The target was a bacterial HNH endonuclease, or possibly a single domain of one. The site addressed here combined helices, short strands and loops, with many basic and polar side chains and a few hydrophobic ones. The binder was a helical miniprotein of 63 residues.

Target sequence: MRKRAVADTKGYETTYGKNAQTKFRKHNTETFKGTLRGEKIELRGVSSQPVSYTKRSRNEYKQLRSQFDTSERKNFVQNISSDPDKVKKLKEAGLTDINIKLLEEGKIPKGWQVHHKLPLDDGGTNNFDNLVLIKNDPYHLTITNAQREVIKGMTDGDTKIINWPIPSGFVYPPKP

Starting binder sequence: PFEELKREVQRLIATVSKDNEQEVIDFISMFQDGLKVSLYTDAEYDELEELVFELMDLHNALR

Predicted structure:
């Protein structure tokens, strides 16, 4: 597949050949308003960003998910736990020394998961810039609810610009 | 295997309450991040996903 033109300078690029970091806003002061268990939840550091959404074929999805399941999830958590500056941020986010040892072993602490900022069902990749270690309740649950609402009723194969909730950073929330 | 996961999500759907909310959240997280998708046919995955969506809706209805 051909890459899109390099002239895309809007602070983000399409999913197919550019550093995923340029696709995600760096502002961490934004607050996303979602819903969980009938209550309004405000998530600081989550932006609603316009993304080009085209539903990926099931075969492509399964190939990427298989790579994630077998190696890329593990590689990501080992990568972020190998950098002393990132370990400091993991501890600030509330991960314990035991949790960080699990990450070093390629394992995910209970109550956390690795989330794709752009979903594998769309233009998302397993690049580390598209991944975030996220606490499930209330954060990932709220984001998932919002994501399901955004894509409700979309037709397969169509490309649309939709507002997608994207947490910042490699660990979310950055503080308890 | 698929039949065990199906029975488990169906049990959670039938019993979801504040008493087992953490178990429900853990199952949803396992499906989203822990499930090895390659072990299931497309039909099996679609069926599990539909059941998980129902479980999520019930969880969101808890007050």
């Amino acid at each position: 597949m051909r890459k899109r033109a390099v002239a895309d300078t809007k602070g983000y690029e399409t999913t197919y050949g550019k550093n995923a970091q340029t696709k995600f806003r760096k502002h961490n002061t934004e607050t996303f308003k979602g819903t969980l268990r009938g209550e309004k939840i405000e998530l600081r550091g989550v932006s609603s960003q316009p993304v080009s959404y085209t539903k990926r074929s099931r075969n492509e999805y399964k190939q990427l998910r298989s790579q994630f399941d077998t190696s890329e999830r593990k590689n990501f958590v080992q990568n972020i736990s190998s950098d002393p500056d990132k370990v400091k941020k993991l501890k600030e986010a509330g991960l314990t020394d035991i949790n960080i040892k699990l990450l070093e072993e390629g394992k995910i602490p209970k109550g956390w998961q690795v989330h794709h900022k752009l979903p594998l069902d769309d233009g998302g990749t397993n690049n580390f810039d598209n991944l975030v270690l996220i606490k499930n309740d209330p954060y990932h649950l709220t984001i998932t609810n919002a994501q399901r609402e955004v894509i409700k009723g979309m037709t397969d194969g169509d490309t649309k610009i939709i507002n997608w909730p994207i947490p910042s950073g490699f660990v979310y929330p950055p503080k308890p | 295997p698929f039949e065990e996961l199906k029975r488990e999500v169906q049990r959670l759907i039938a019993t979801v309450s504040k008493d087992n909310e953490q178990e429900v959240i853990d199952f949803i997280s396992m499906f989203q991040d822990g499930l090895k998708v390659s072990l299931y046919t497309d039909a099996e995955y679609d069926e599990l996903e539909e059941l998980v969506f129902e479980l999520m809706d019930l969880h969101n209805a808890l007050r």

All structures and binding outcomes described here were computed, and none was measured. Each candidate was made from, and compared with, the best design so far, termed the working design. At the outset, the binder's second helix lay against target residues including Q113, H140 and L141, the following loop ran along target K62, R65 and D69, and the third helix reached target R58, R148 and R37.

The first candidate, Q32E+D33W in the second helix, showed a decline in predicted affinity and was set aside. Q32 had hydrogen-bonded to target Q113, H140 and T144, which the glutamate exchanged for H115. Tryptophan packed on target R65 but could not replace the salt bridge from D33 to target R73. The loss of these polar contacts may explain the decline, although the two substitutions were not separated.

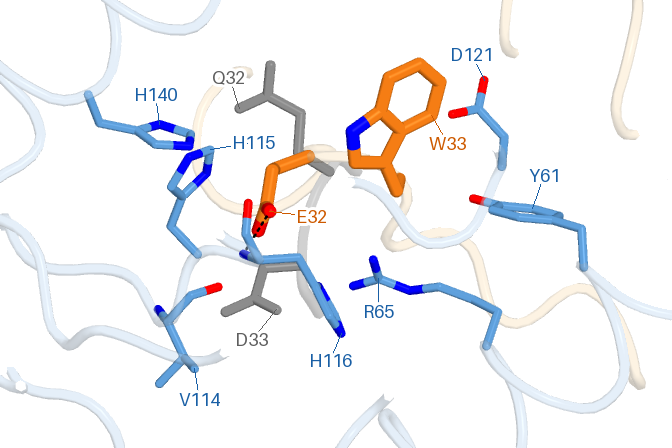
Q32E+D33W near target R65, H115 and H140, with the old binder overlaid on the new pose; old side chains are gray, new ones orange and target residues blue. Dashes in these pictures mark polar contacts in a single prediction; the description keeps to bonds found in a majority of the models.

If V37Y+R63S were made, binding would probably be compromised, so the starting design was retained. In the loop, tyrosine added packing on target Y61 but lost the backbone hydrogen bond that V37 had made to target D69, perhaps because the larger ring displaced the loop. Binder position 63, at the chain's end, made little contact either way.

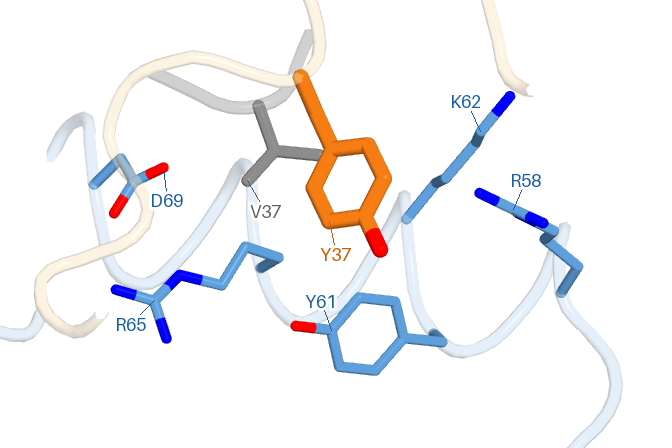
V37Y among target Y61, K62, R65 and D69.

Modelling L62A suggested much poorer binding, with no reliable placement of the binder, and it was rejected. Binder L62, in the terminal loop, had only grazed target R37, so its contacts did not explain so large an effect. The leucine may have supported the binder's own fold.

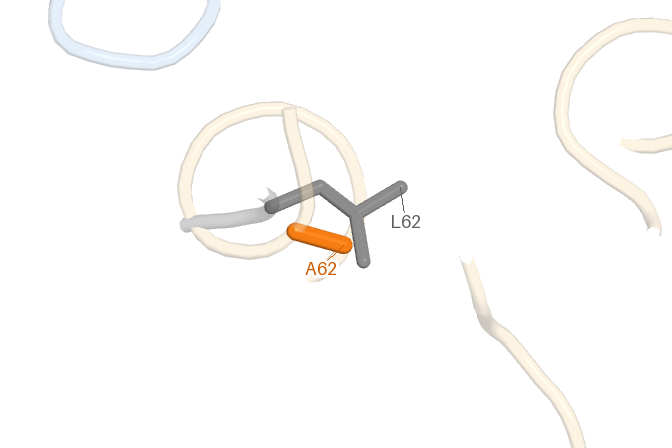
L62A overlaid on the working design's pose, with no target residue near enough to draw.

F31M+Q32M improved predicted affinity and became the working design. In the second helix, M32 gave up the glutamine's hydrogen bonds and packed on target T144, while position 31 lost a marginal contact with target R65. Binder I28 now packed on target L141 and D26 hydrogen-bonded to target N136, although D33 lost its salt bridge. A flexible, nonpolar side chain may have seated the helix better, but neither substitution could be credited alone.

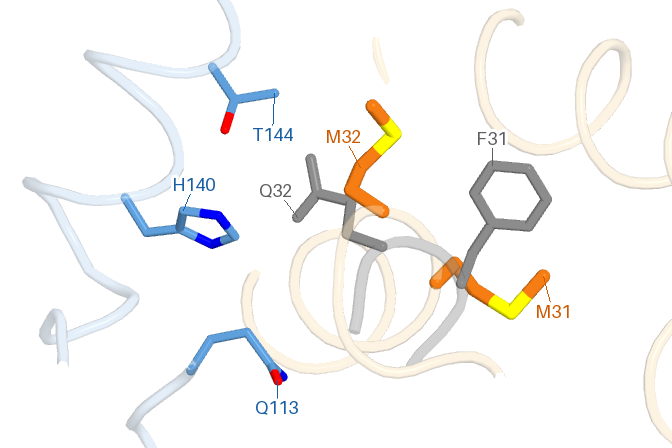
F31M+Q32M beside target Q113, H140 and T144.

With V37E+R63P, binding would probably be improved, and both substitutions were carried forward. The loop glutamate kept the valine's packing on target R65 and backbone bond to target D69, and added a salt bridge to R65 and a hydrogen bond to target Y61. A long acidic side chain plausibly suited this basic surface. The terminal proline made no persistent contact, and its contribution was unresolved.

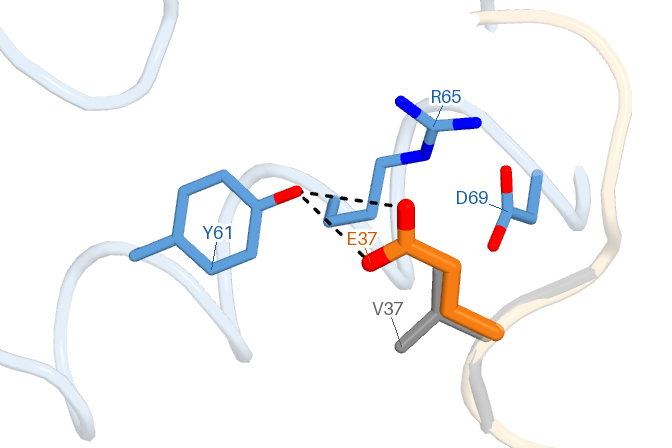
V37E with target Y61, R65 and D69.

The model for E37S+N60D pointed to poorer binding, and the pair was dropped. Serine kept only the backbone bond to target D69, losing hold of target Y61 and R65. In the third helix, D60 bonded to the backbone of target R37 in place of the asparagine's bonds to target G38 and N145. Either change could have been responsible.

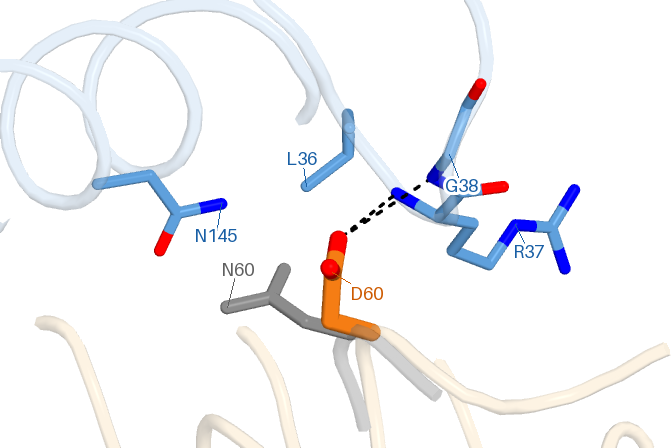
N60D near target L36, R37, G38 and N145.

Predicted affinity fell sharply with D26L+L35P, which gave no credible complex and was discarded. D26, in the second helix, had hydrogen-bonded to target N136, something a leucine side chain cannot do. The backbone of loop residue L35 had bonded to target R65, and proline may have distorted that geometry.

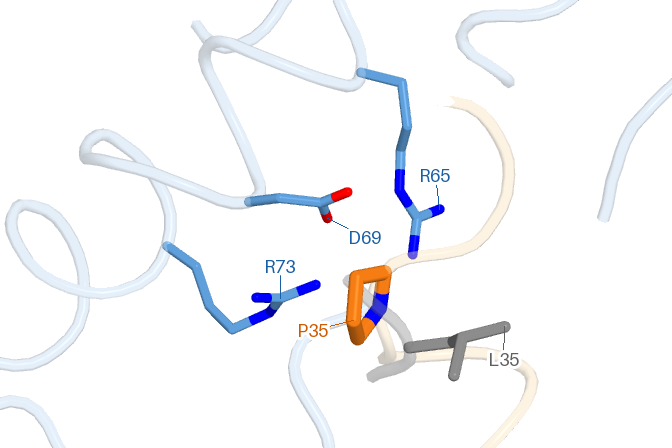
L35P overlaid on the working design's pose, near target R65, D69 and R73.

K36D would probably leave binding essentially untouched, and it was not adopted. Both residues at this loop position packed on target D69. The aspartate brought like charges together without an evident net penalty, possibly because the position was exposed to solvent.

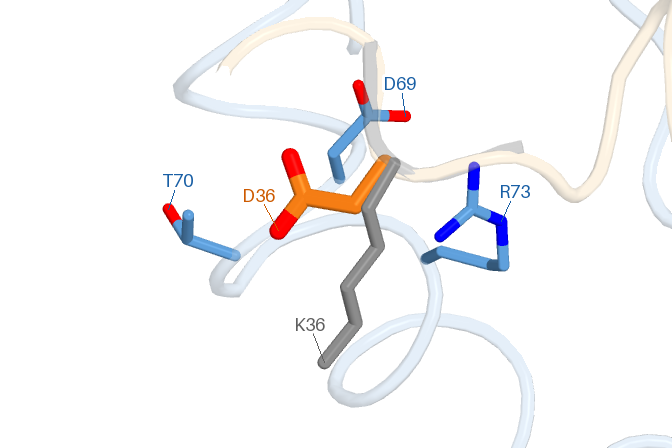
K36D beside target D69, T70 and R73.

Modelling E21S suggested better binding, and the serine entered the working design. In the second helix, it replaced a salt bridge to target R37 with a hydrogen bond while still packing on that arginine. Binder K18 gained a salt bridge to target E39 and I25 gained packing on target L36, although S29 and D33 lost some contacts. The smaller side chain may have let this end of the helix settle more favorably.

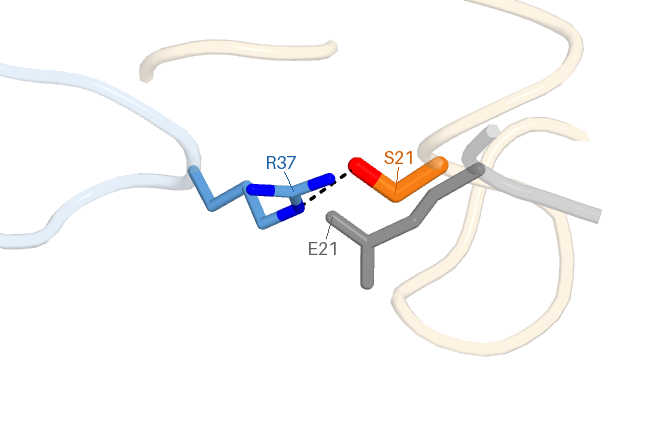
E21S and target R37.

I25Y+L62F produced a large decline in predicted affinity, with no dependable pose, and was rejected. I25, in the second helix, had nestled among target L36, N136, D137 and L141, where a tyrosine may not have fitted. However, changing the peripheral binder residue L62 alone had already been very damaging in the models, so the fault could not be assigned.

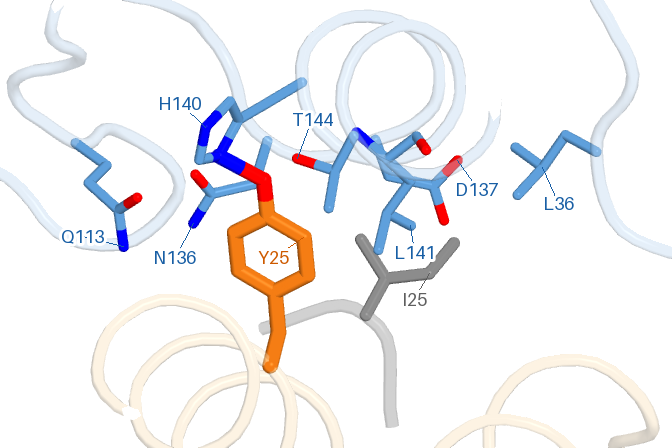
I25Y among target L36, N136, D137 and L141.

If E37N+M56I were introduced, binding would probably be weakened, and the working design stood. The neutral asparagine still packed on target R65 but lost the salt bridge, along with hydrogen bonds to target Y61 and the backbone of target M1. In the third helix, I56 kept the methionine's packing on target R148 and added L141. The lost charge was a plausible cause, though it was not isolated.

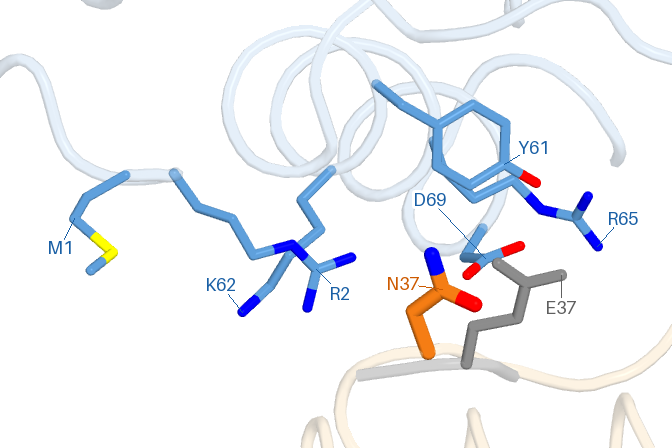
E37N near target M1, Y61, R65 and D69.

The calculation for K36E indicated little change in binding, so the lysine stayed. It had by then only brushed target D69 and T70, whereas glutamate packed on D69. As with aspartate, charge at this loop position seemed to matter little.

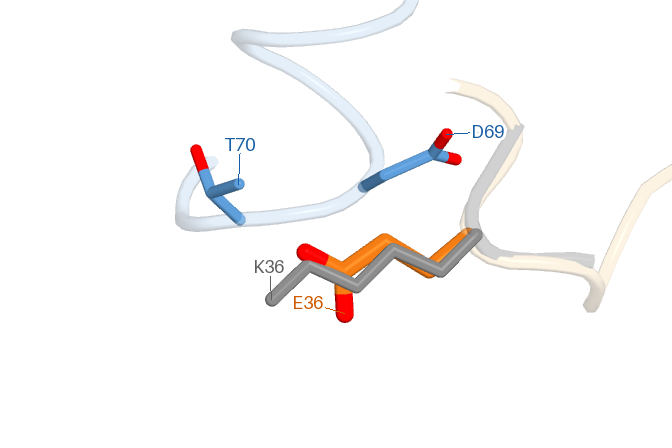
K36E beside target D69 and T70.

Y45Q+F53Y, both in the third helix, brought no clear departure in predicted affinity and was not kept. Q45 lost the tyrosine's hydrogen bond to the backbone of target R2, and Y53 still packed on target R148 but no longer on K3. These contacts with the target's N-terminus may have been dispensable, or offset by gains such as binder D42 packing on target R58.

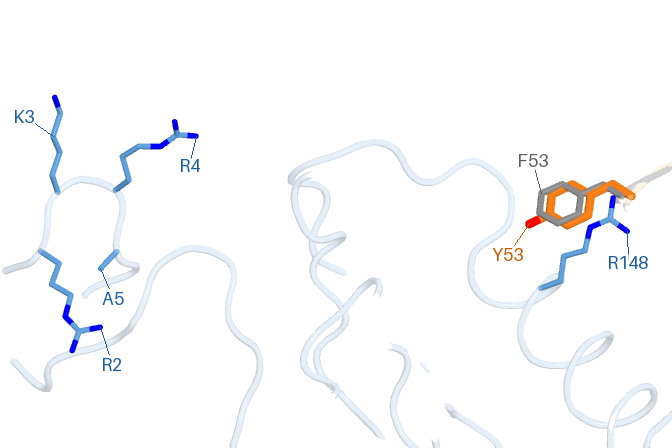
F53Y near target R2, K3 and R148.

With Q22F, binding would probably be compromised, and the substitution was set aside. The glutamine, in the second helix, had scarcely reached target R37 and D137. Phenylalanine packed on D137, a poor partner for a nonpolar ring, and binder K18 and I25 lost their respective contacts with target E39 and L36. The added bulk may have undone the fit gained with S21.

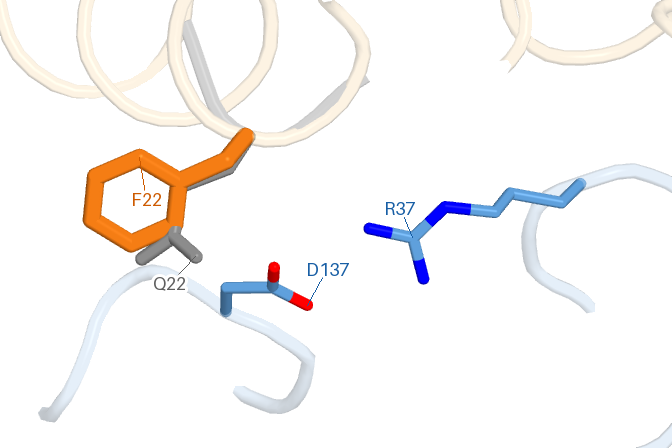
Q22F with target R37 and D137.

Modelling E37V suggested far poorer binding, and the glutamate was retained. The binder shifted position, and the loop exchanged its contacts with target M1, Y61, R65 and D69 for glancing ones with target I151 and K152. Valine had been accommodated here in the starting design, so the later design had apparently come to depend on the glutamate.

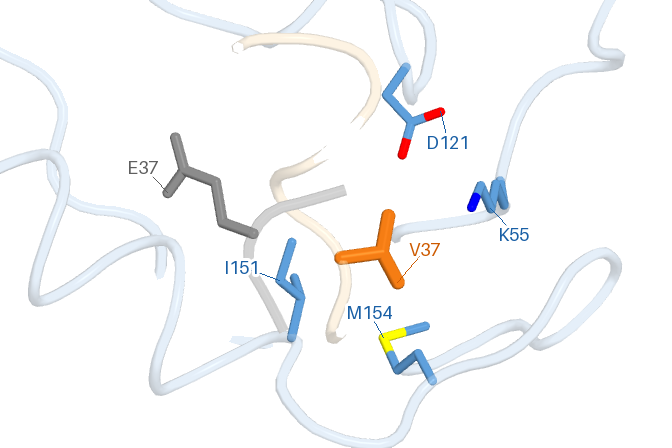
E37V near target K55, D121, I151 and M154, with the old binder overlaid on the new pose.

M31W lowered predicted affinity and was not adopted. Both side chains in the second helix made only marginal contact, methionine with target M1 and tryptophan with target R65. Binder N60 lost its contacts with target T35 and L36, hinting at an indirect disturbance, but the local contacts offered no explanation.

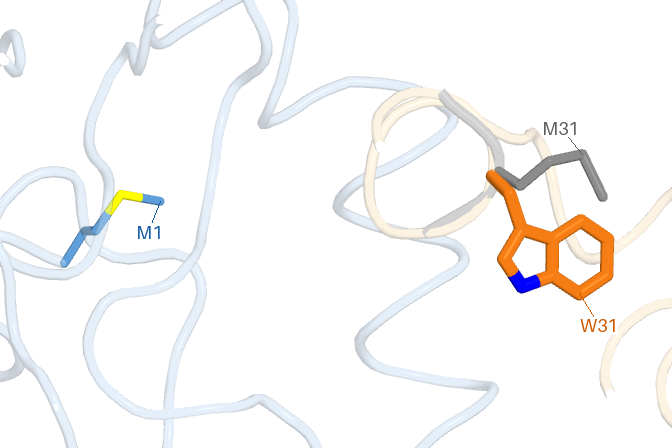
M31W near target M1.

The best design overall therefore carried E21S+F31M+Q32M+V37E+R63P. It was predicted to bind far better than the starting design, and its interface was modelled with confidence.

Final binder sequence: PFEELKREVQRLIATVSKDNSQEVIDFISMMMDGLKESLYTDAEYDELEELVFELMDLHNALP

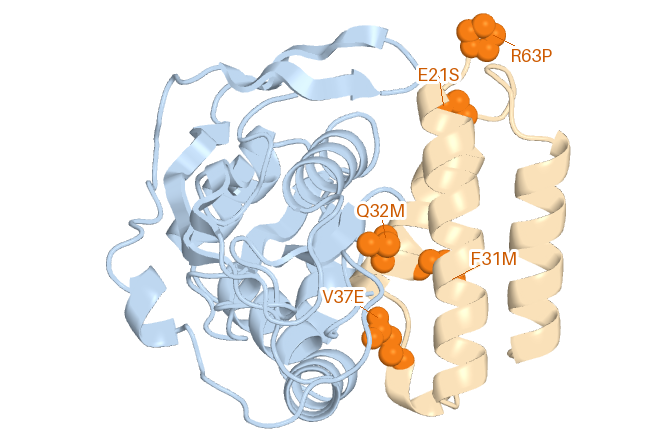
The final complex, with the target in pale blue, the binder in pale orange and side chains differing from the start as orange spheres.

For this target, the predictions favored a long acidic side chain at binder position 37, pairing with target R65 and Y61, in a loop whose backbone could bond to R65 and D69. Along the second helix, they favored a small polar residue at 21 against target R37, aliphatic residues at 25 and 28 against target L141, and methionines at 31 and 32, the latter on target T144. Binder D26 and D33 supplied hydrogen bonds to target N136 and to H115 and H140, respectively. In the third helix, binder D42, D46 and D57 paired with target R58, K62 and R148, although they were never varied, while F53 and M56 packed on R148 and N60 bonded to the target backbone around G38. Binder position 36 tolerated either charge. The predictions disfavored aromatic bulk at 22, tryptophan at 31, and replacement of binder E37 or L62. Aromatic residues at 25 and 33 and proline at 35 were also suspect, but only on the evidence of paired substitutions.